The target is the putative chromosome-partitioning protein ParB from Lachnospiraceae, possibly a single domain of it.

Target sequence: MLVRKRNDYYEIIAGERRWRAAKIAGIKEVPVIIKEYSEQEIVEIGLIENIQRENLNPIEEAMAFKRLLEEFNLKQDEVAERVSKSRTAVTNSMRLLRLNDKVQQMIIDDMISTGHARALLAIDSKEQQYILANKIFDEKLSVRETEKLIKDIKNPKKPKEKKQIENPFVYKDIEDKMKEIMGTKVNISSKGNGKGKIEIEYYSDKELERMFDMIMSIRREE

Starting minibinder sequence: DEEIIKVIKELIKTIKKLIKAIKKYIEAKRSGEASKEDIEYREQMVIRLLRDIKQLINKLIELLAQ

Modelled complex:
Amino acid sequence: MLVRKRNDYYEIIAGERRWRAAKIAGIKEVPVIIKEYSEQEIVEIGLIENIQRENLNPIEEAMAFKRLLEEFNLKQDEVAERVSKSRTAVTNSMRLLRLNDKVQQMIIDDMISTGHARALLAIDSKEQQYILANKIFDEKLSVRETEKLIKDIKNPKKPKEKKQIENPFVYKDIEDKMKEIMGTKVNISSKGNGKGKIEIEYYSDKELERMFDMIMSIRREE
Amino acid sequence: DEEIIKVIKELIKTIKKLIKAIKKYIEAKRSGEASKEDIEYREQMVIRLLRDIKQLINKLIELLAQ
Repeated sequence: MLVRKRNDYYEIIAGERRWRAAKIAGIKEVPVIIKEYSEQEIVEIGLIENIQRENLNPIEEAMAFKRLLEEFNLKQDEVAERVSKSRTAVTNSMRLLRLNDKVQQMIIDDMISTGHARALLAIDSKEQQYILANKIFDEKLSVRETEKLIKDIKNPKKPKEKKQIENPFVYKDIEDKMKEIMGTKVNISSKGNGKGKIEIEYYSDKELERMFDMIMSIRREE
Repeated sequence: DEEIIKVIKELIKTIKKLIKAIKKYIEAKRSGEASKEDIEYREQMVIRLLRDIKQLINKLIELLAQ
């Protein structure tokens, strides 16, 4: 039971329920700790004790660190020292609070790891963060796969703009000949510099299978 | 052997997550304070975890039949 001294009496700070139970049971003496603390220091001590429990999820821990910094005017080094963690660990923990609220809930529920969550911080759109978090969970992506996915999203390969086509009738002739062989619509899009796209439309799974078989039959050399 | 043990470990982990998800879903429905969106989130997590467990059980049955 924690108490603080006033001029002529002691005020209970913590453990009042235990004190009342002891009084009802006729117990005459209760162990107490008497300390001179400001009200802010008392709340800070309680918060630090709660953080040191092993039961905090990553979001609860991050919120507790943020509260120590902002409400108790501690520096990051002071928070790290008080909770026995590195400055970097404290900072990285608090960054989780910038994520979409639904993503934070997925972290709380252990649906994605803190490693996945840190990768998602690179995404500016909170809506996109949540979409990707669901993709991570549904596809069972590793942290490294998640990092690669996000890197590809942030640095997409842009298609080259079309260059002037010297002879468009050549592409049409090729399209027509390929259509005759493939048995479906073929479109050629030139991007210039000898690069382009060939689009082949199929209208059933059987057509797709047939086209696959034709392509595989071309491969004779090893 | 190694593949069977890996699937069993993942199944146990997924069942633990399912138990927690079911508890959270029930709490959200009983509290009356949870939003409709929160209840839907909880329901979807339960459904997704049940699907994962079904897939793991099917995988385990397949491995044991070899």

All structures and changes in binding described here come from computation, and none has been measured.

The first variant combines K23R, in the binder's first helix, with Q55R and N58D, in its second. Predicted affinity rises relative to the starting design. None of the original side chains holds a steady contact with the target, and of the replacements only Arg55 reaches it, grazing target Lys140. The contacts therefore do little to explain the gain. All three edits are kept, and this variant becomes the baseline.

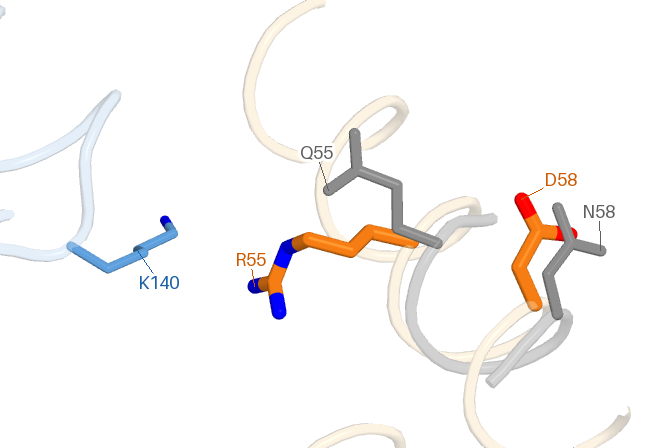
Q55R and N58D are shown with target Lys140, with old side chains in gray, new ones in orange and target residues in blue. These views use one predicted model apiece and draw its polar contacts as dashes; the description keeps to bonds found in a majority of the models.

With K17M, Y41R and R48M together, the binder is far less likely to bind, by the model. In the baseline, binder Lys17 forms a salt bridge and a backbone hydrogen bond with target Asp110. On the second helix, binder Tyr41 lies against target Gln105 and Met106 and hydrogen-bonds to Asp109 and the Met106 backbone. Binder Arg48 hydrogen-bonds to target Asn134, rests on Phe137 and pairs with Asp138. The variant cannot be placed reliably on the target. Losing two charge pairs and an aromatic ring at once is a plausible cause, and the edits are discarded.

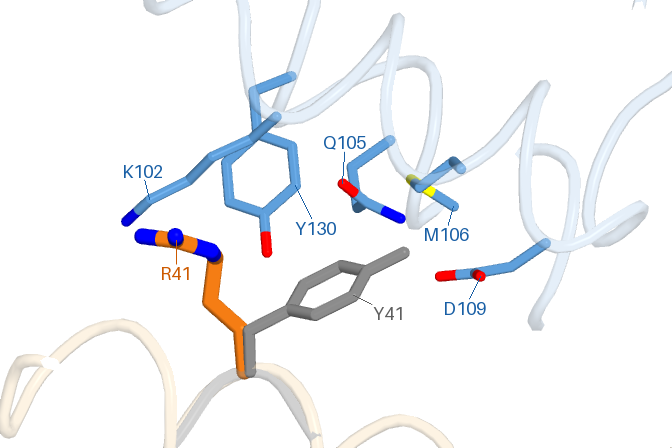
Y41R is shown on the earlier design's pose, with target Lys102, Gln105, Met106, Asp109 and Tyr130.

The single edit D52F, on the second helix, raises predicted affinity sharply. Binder Asp52 forms a salt bridge with target Lys140, whereas Phe52 lies against both that lysine and Phe137. Elsewhere, binder Tyr41 gains contact with target Lys102 and Tyr130, and binder Met45 with target Met106. Covering an aromatic ring and the hydrocarbon part of a lysine appears to be worth more here than the charge pair, and may seat the whole helix more closely. D52F joins the baseline.

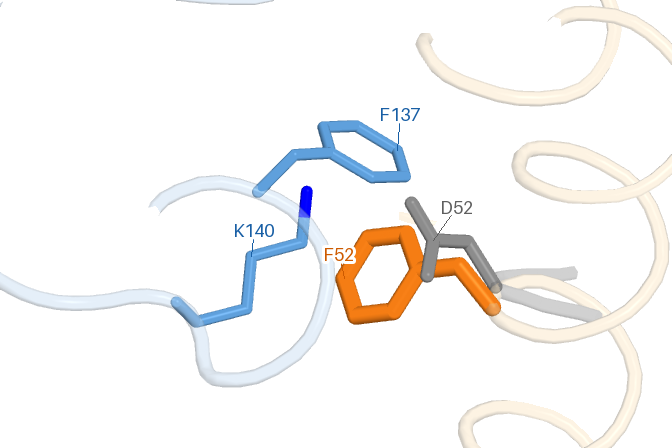
D52F is shown with target Phe137 and Lys140.

Adding D38K and Q44D to the second helix makes binding more likely, by the model. Position 38 has no lasting contact with the target before or after, and Asp44 only brushes target Tyr130, where Gln44 made no steady contact. The improvement has no clear explanation at the interface and cannot be assigned to either edit. Both are carried into the baseline.

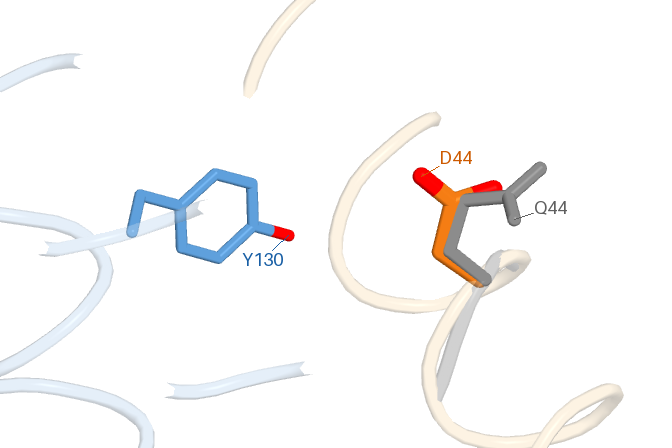
Q44D is shown with target Tyr130.

For L49N with R55A, predicted affinity falls steeply. Binder Leu49 sits against target Met111 and Phe137, and in the current baseline binder Arg55 hydrogen-bonds to the backbone of target Asp138. The variant has no dependable docked structure. Asparagine brings a polar amide to a hydrophobic patch and alanine cannot supply the side-chain hydrogen bond, so either edit could contribute. Neither is kept.

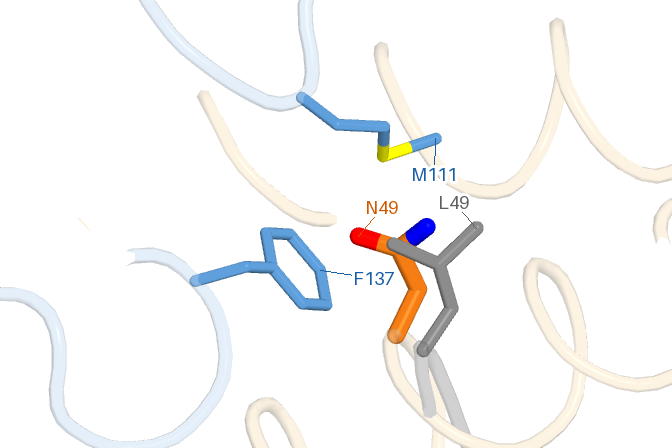
L49N is shown with target Met111 and Phe137.

A variant carrying K17S, R48I and F52L is much less likely to bind, by the model, and its position on the target is uncertain. Serine and isoleucine cannot reproduce the salt bridges from binder Lys17 and Arg48 to target Asp110 and Asp138. Leucine stays hydrophobic but offers a different shape to target Phe137 and Lys140. This is the second large loss in which both basic residues are removed, which suggests that at least one matters, although a third edit accompanies them each time. The baseline stands.

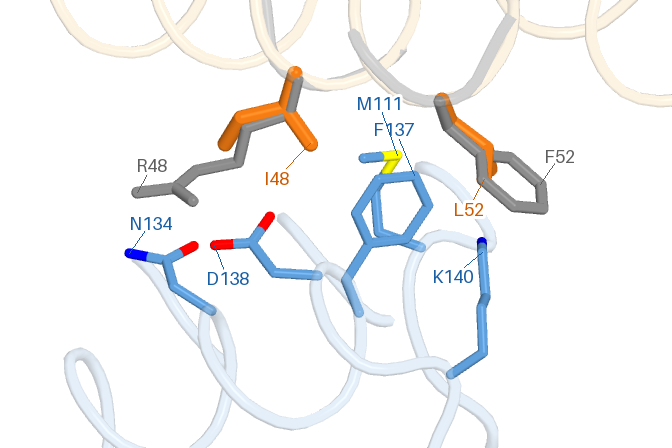
R48I and F52L are shown on the earlier design's pose, with target Met111, Asn134, Phe137, Asp138 and Lys140.

M45K leaves predicted affinity about the same. Binder Met45, in the middle of the second helix, touches target Met106 and Met111. Lysine preserves both contacts, presumably through its long hydrocarbon stem, and also reaches target Tyr130, hydrogen-bonding to it and to Asn134. Meanwhile binder Phe52 loses contact with target Phe137. The gains and the loss may cancel, and Met45 is retained.

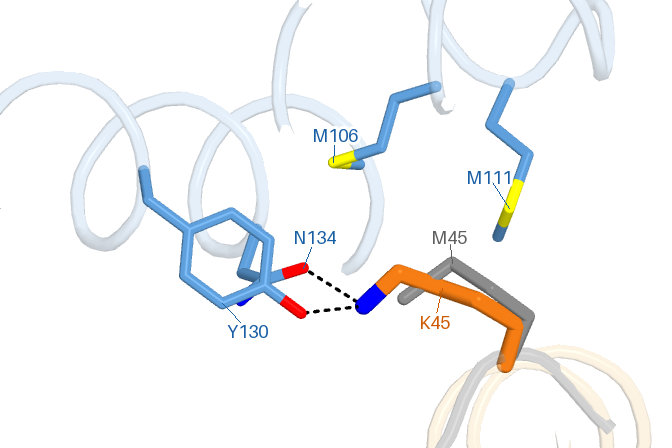
M45K is shown with target Met106, Met111, Tyr130 and Asn134.

Predicted affinity falls with K17R alone. Arginine keeps the salt bridge to target Asp110 but loses the backbone hydrogen bond and close packing that binder Lys17 has there. It also brings its positive charge near target Lys140. The site seems to depend on fit as well as charge, with the bulkier guanidinium group less well accommodated. The baseline keeps lysine.

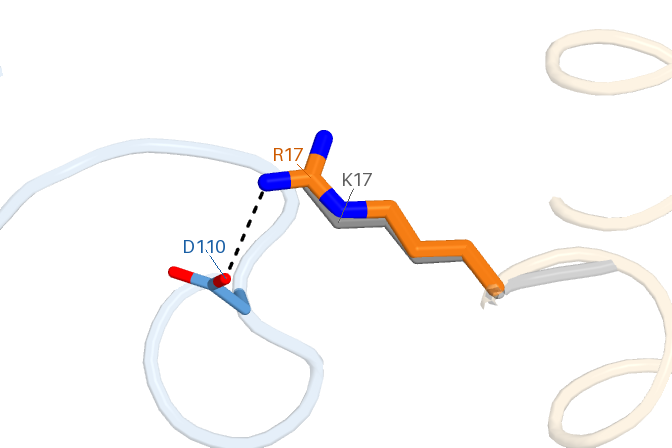
K17R is shown with target Asp110, with the old binder laid onto the new pose.

Combining Y41F with R42G makes the design less likely to bind, by the model. Binder Phe41 still touches target Lys102, Gln105, Met106 and Tyr130, but without the hydroxyl it loses the hydrogen bonds to Asp109 and to the backbone of Gln105 and Met106. Gly42 gives up binder Arg42's contact with target Gln105 and its salt bridge with Asp109, and binder Met45 shifts from target Met111 toward Tyr130. The lost polar contacts and glycine's tendency to weaken helices are both possible causes. The pair is set aside.

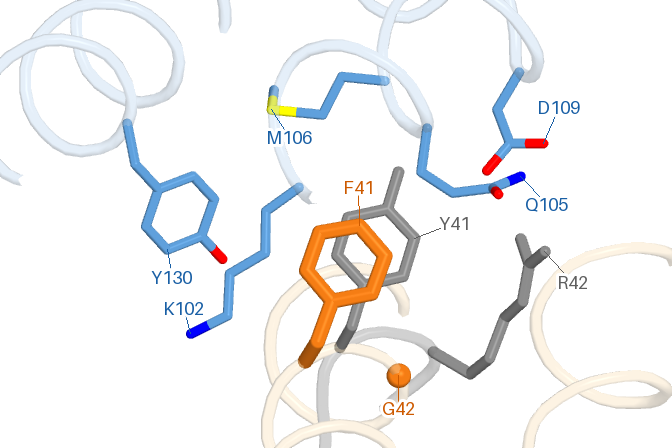
Y41F and R42G are shown with target Lys102, Gln105, Met106, Asp109 and Tyr130.

The edits K24E and Y41E bring a large drop in predicted affinity. In the baseline, Lys24 on the binder's first helix forms a salt bridge with target Asp109, the same residue to which binder Tyr41 hydrogen-bonds. No trustworthy complex emerges for the variant. Two carboxylates near Asp109 would probably repel it, and the tyrosine ring is lost as well. The baseline is unchanged.

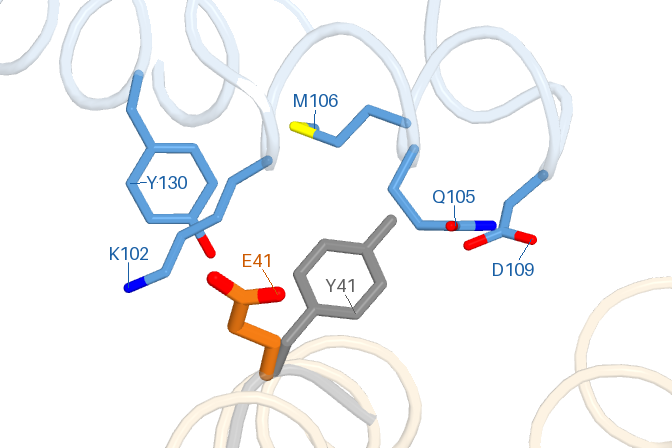
Y41E is shown on the earlier design's pose, with target Lys102, Gln105, Met106, Asp109 and Tyr130.

When Y41S, L49A and F52M are made together, binding becomes far less likely, by the model, and the binder finds no well-defined position. Serine has a hydroxyl but lacks the reach and surface of binder Tyr41. Alanine would leave much of target Met111 and Phe137 uncovered, while methionine puts a flexible chain in place of the ring beside Phe137 and Lys140. Reduced packing along the second helix is a reasonable explanation, though the shares of the edits are unresolved. None is adopted.

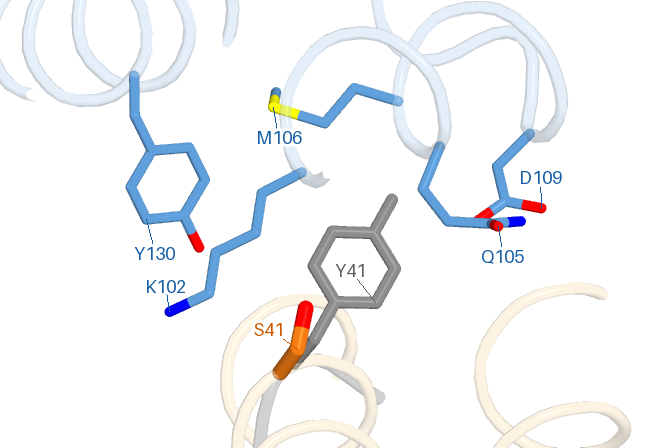
Y41S is shown with target Lys102, Gln105, Met106, Asp109 and Tyr130.

The combination of M45L, L49M and F52Y lowers predicted affinity. Binder Leu45 keeps target Met111 but exchanges Met106 for Asp109, a poorer partner for a nonpolar side chain. Binder Met49 touches target Met111 and Phe137 just as leucine does, while binder Tyr52 retains target Lys140 and loses Phe137. These conservative edits seem collectively to loosen the hydrophobic fit, and they are not carried forward.

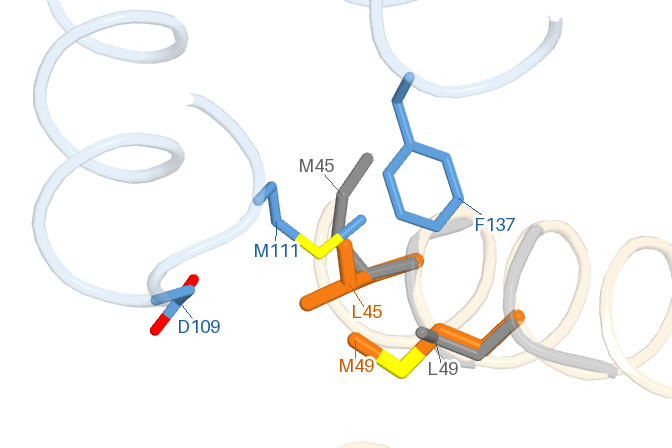
M45L and L49M are shown with target Asp109, Met111 and Phe137, with the old binder laid onto the new pose.

On its own, Y41E makes the design far less likely to bind, by the model. The binding geometry is again uncertain, so this edit is enough to cause a large loss even with binder Lys24 intact. Glutamate presumably cannot replace the ring's contacts with target Lys102, Gln105, Met106 and Tyr130. It also puts a negative charge where tyrosine can donate a hydrogen bond to target Asp109. Tyr41 stays in the baseline.

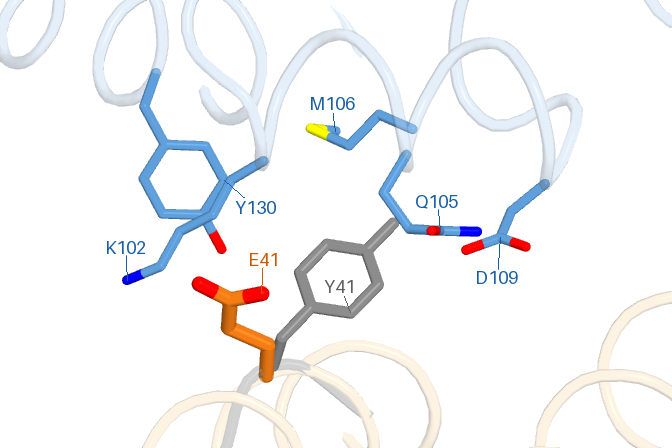
Y41E is shown laid onto the earlier design's pose, among target Lys102, Gln105, Met106, Asp109 and Tyr130.

Pairing K17R with F52G sends predicted affinity far below the baseline. Binder Arg17 now only skims target Asp110 and Phe137, and Gly52 makes no steady contact. A new salt bridge from binder Glu10 to target Lys140 does not make up the difference. Because K17R alone causes a smaller fall, the additional loss probably reflects the missing side chain at position 52, perhaps compounded by a less stable helix. Both edits are dropped.

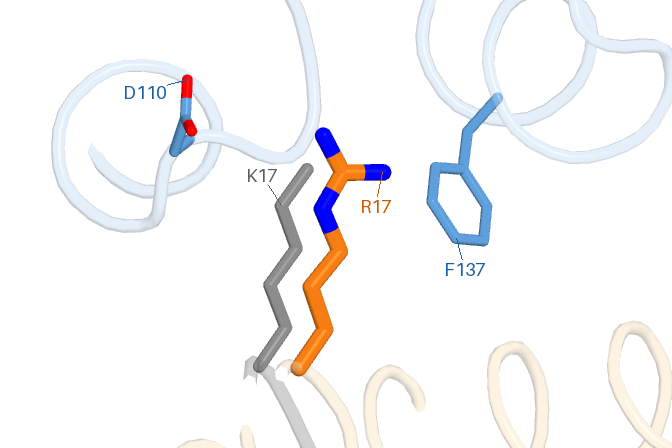
K17R is shown with target Asp110 and Phe137.

With R42Q, the design is about as likely to bind as the baseline, by the model. Glutamine loses binder Arg42's salt bridge with target Asp109 and its contact with Gln105, and barely reaches Asp109. That bridge thus appears dispensable, possibly because binder Lys24 and Tyr41 also engage Asp109. The earlier fall with Y41F and R42G is therefore more plausibly due to the missing hydroxyl or to glycine itself. Arg42 is retained.

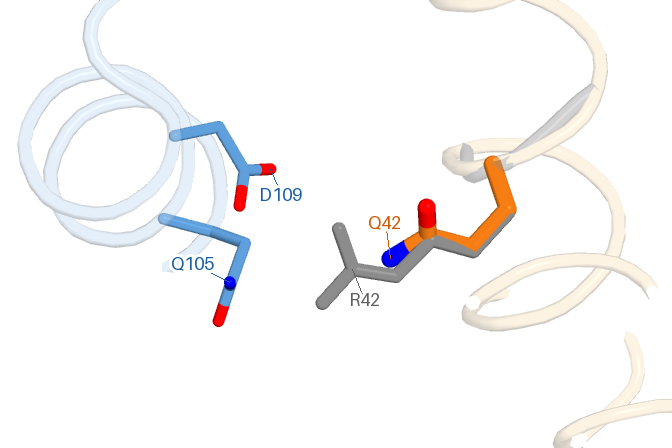
R42Q is shown with target Gln105 and Asp109.

Predicted affinity falls greatly for E37D, Y41N and D44P, all on the second helix, and the complex cannot be modelled with confidence. Aspartate shortens binder Glu37, which lies against target Lys102 and forms a salt bridge with it. Asparagine removes the Tyr41 ring. Proline replaces an aspartate that has only marginal contact with target Tyr130, but is likely to distort the helix. The loss agrees with the other nonaromatic replacements at position 41 without isolating that edit, and the variant is discarded.

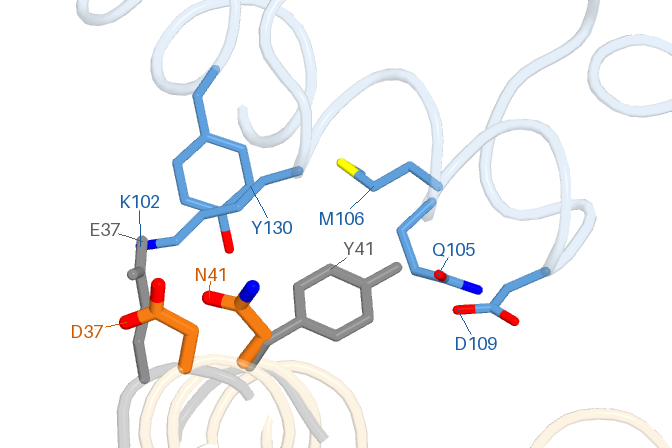
Y41N and E37D are shown on the earlier design's pose, with target Lys102, Gln105, Met106, Asp109 and Tyr130.

F52M by itself produces no appreciable change in predicted affinity. Binder Met52 keeps the contacts with target Phe137 and Lys140 and adds Asp138, while binder Glu10 gains a salt bridge to target Lys140. A large nonpolar side chain therefore seems sufficient here even without a ring. This also points to Y41S and L49A as the likelier sources of the loss when they accompany F52M. The baseline keeps Phe52.

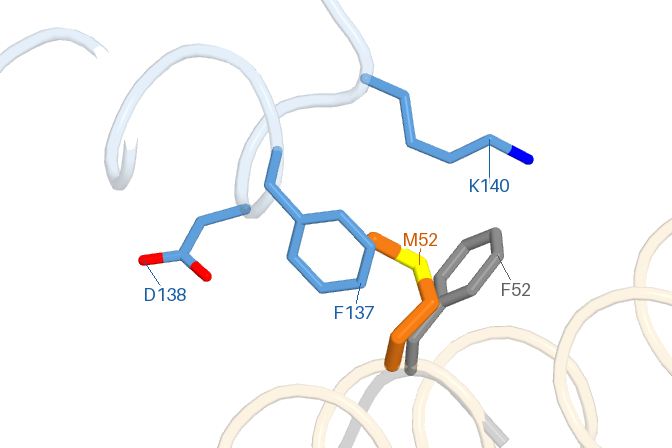
F52M is shown with target Phe137, Asp138 and Lys140.

The best design overall carries K23R, D38K, Q44D, D52F, Q55R and N58D. By the model, it is far more likely to bind than the starting design, and its interface is predicted with confidence.

Final sequence: DEEIIKVIKELIKTIKKLIKAIRKYIEAKRSGEASKEKIEYREDMVIRLLRFIKRLIDKLIELLAQ

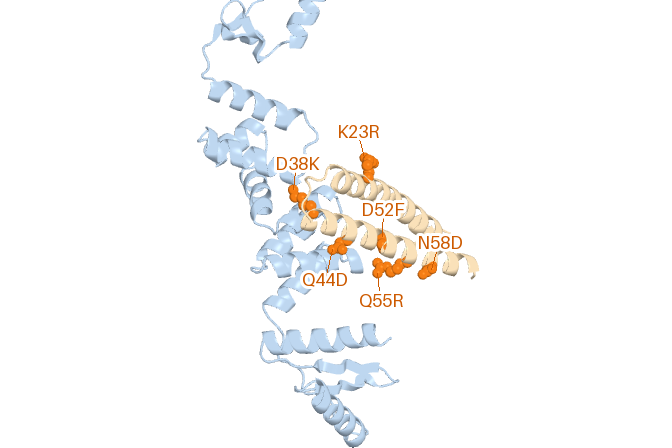
The whole final complex is shown with the target in pale blue, the binder in pale orange and the side chains that differ from the start as orange spheres.

Against this target, the predictions favor a helix that presents large, mostly nonpolar side chains at binder positions 41, 45, 49 and 52. Tyrosine is preferred at 41, where it covers target Lys102, Gln105, Met106 and Tyr130 and hydrogen-bonds to Asp109 and the nearby backbone. Position 45 accepts a long chain, methionine or lysine, against target Met106 and Met111. Leucine suits position 49 over target Met111 and Phe137, although it is only varied alongside other edits. At 52, phenylalanine or methionine against target Phe137 and Lys140 is favored over a salt bridge from aspartate.

Around this core, the predictions favor basic residues facing the target's aspartates, most clearly lysine rather than arginine at binder position 17 for target Asp110. Binder Arg48 and Arg55 near target Asp138, Lys24 near target Asp109 and Glu37 near target Lys102 are worth keeping on less direct evidence, while position 42 tolerates glutamine. The predictions argue against glutamate at 41 and, from combined edits, against small or polar residues at 41 and 49, removal of the charges at both 17 and 48, and glycine or proline within the binding helix.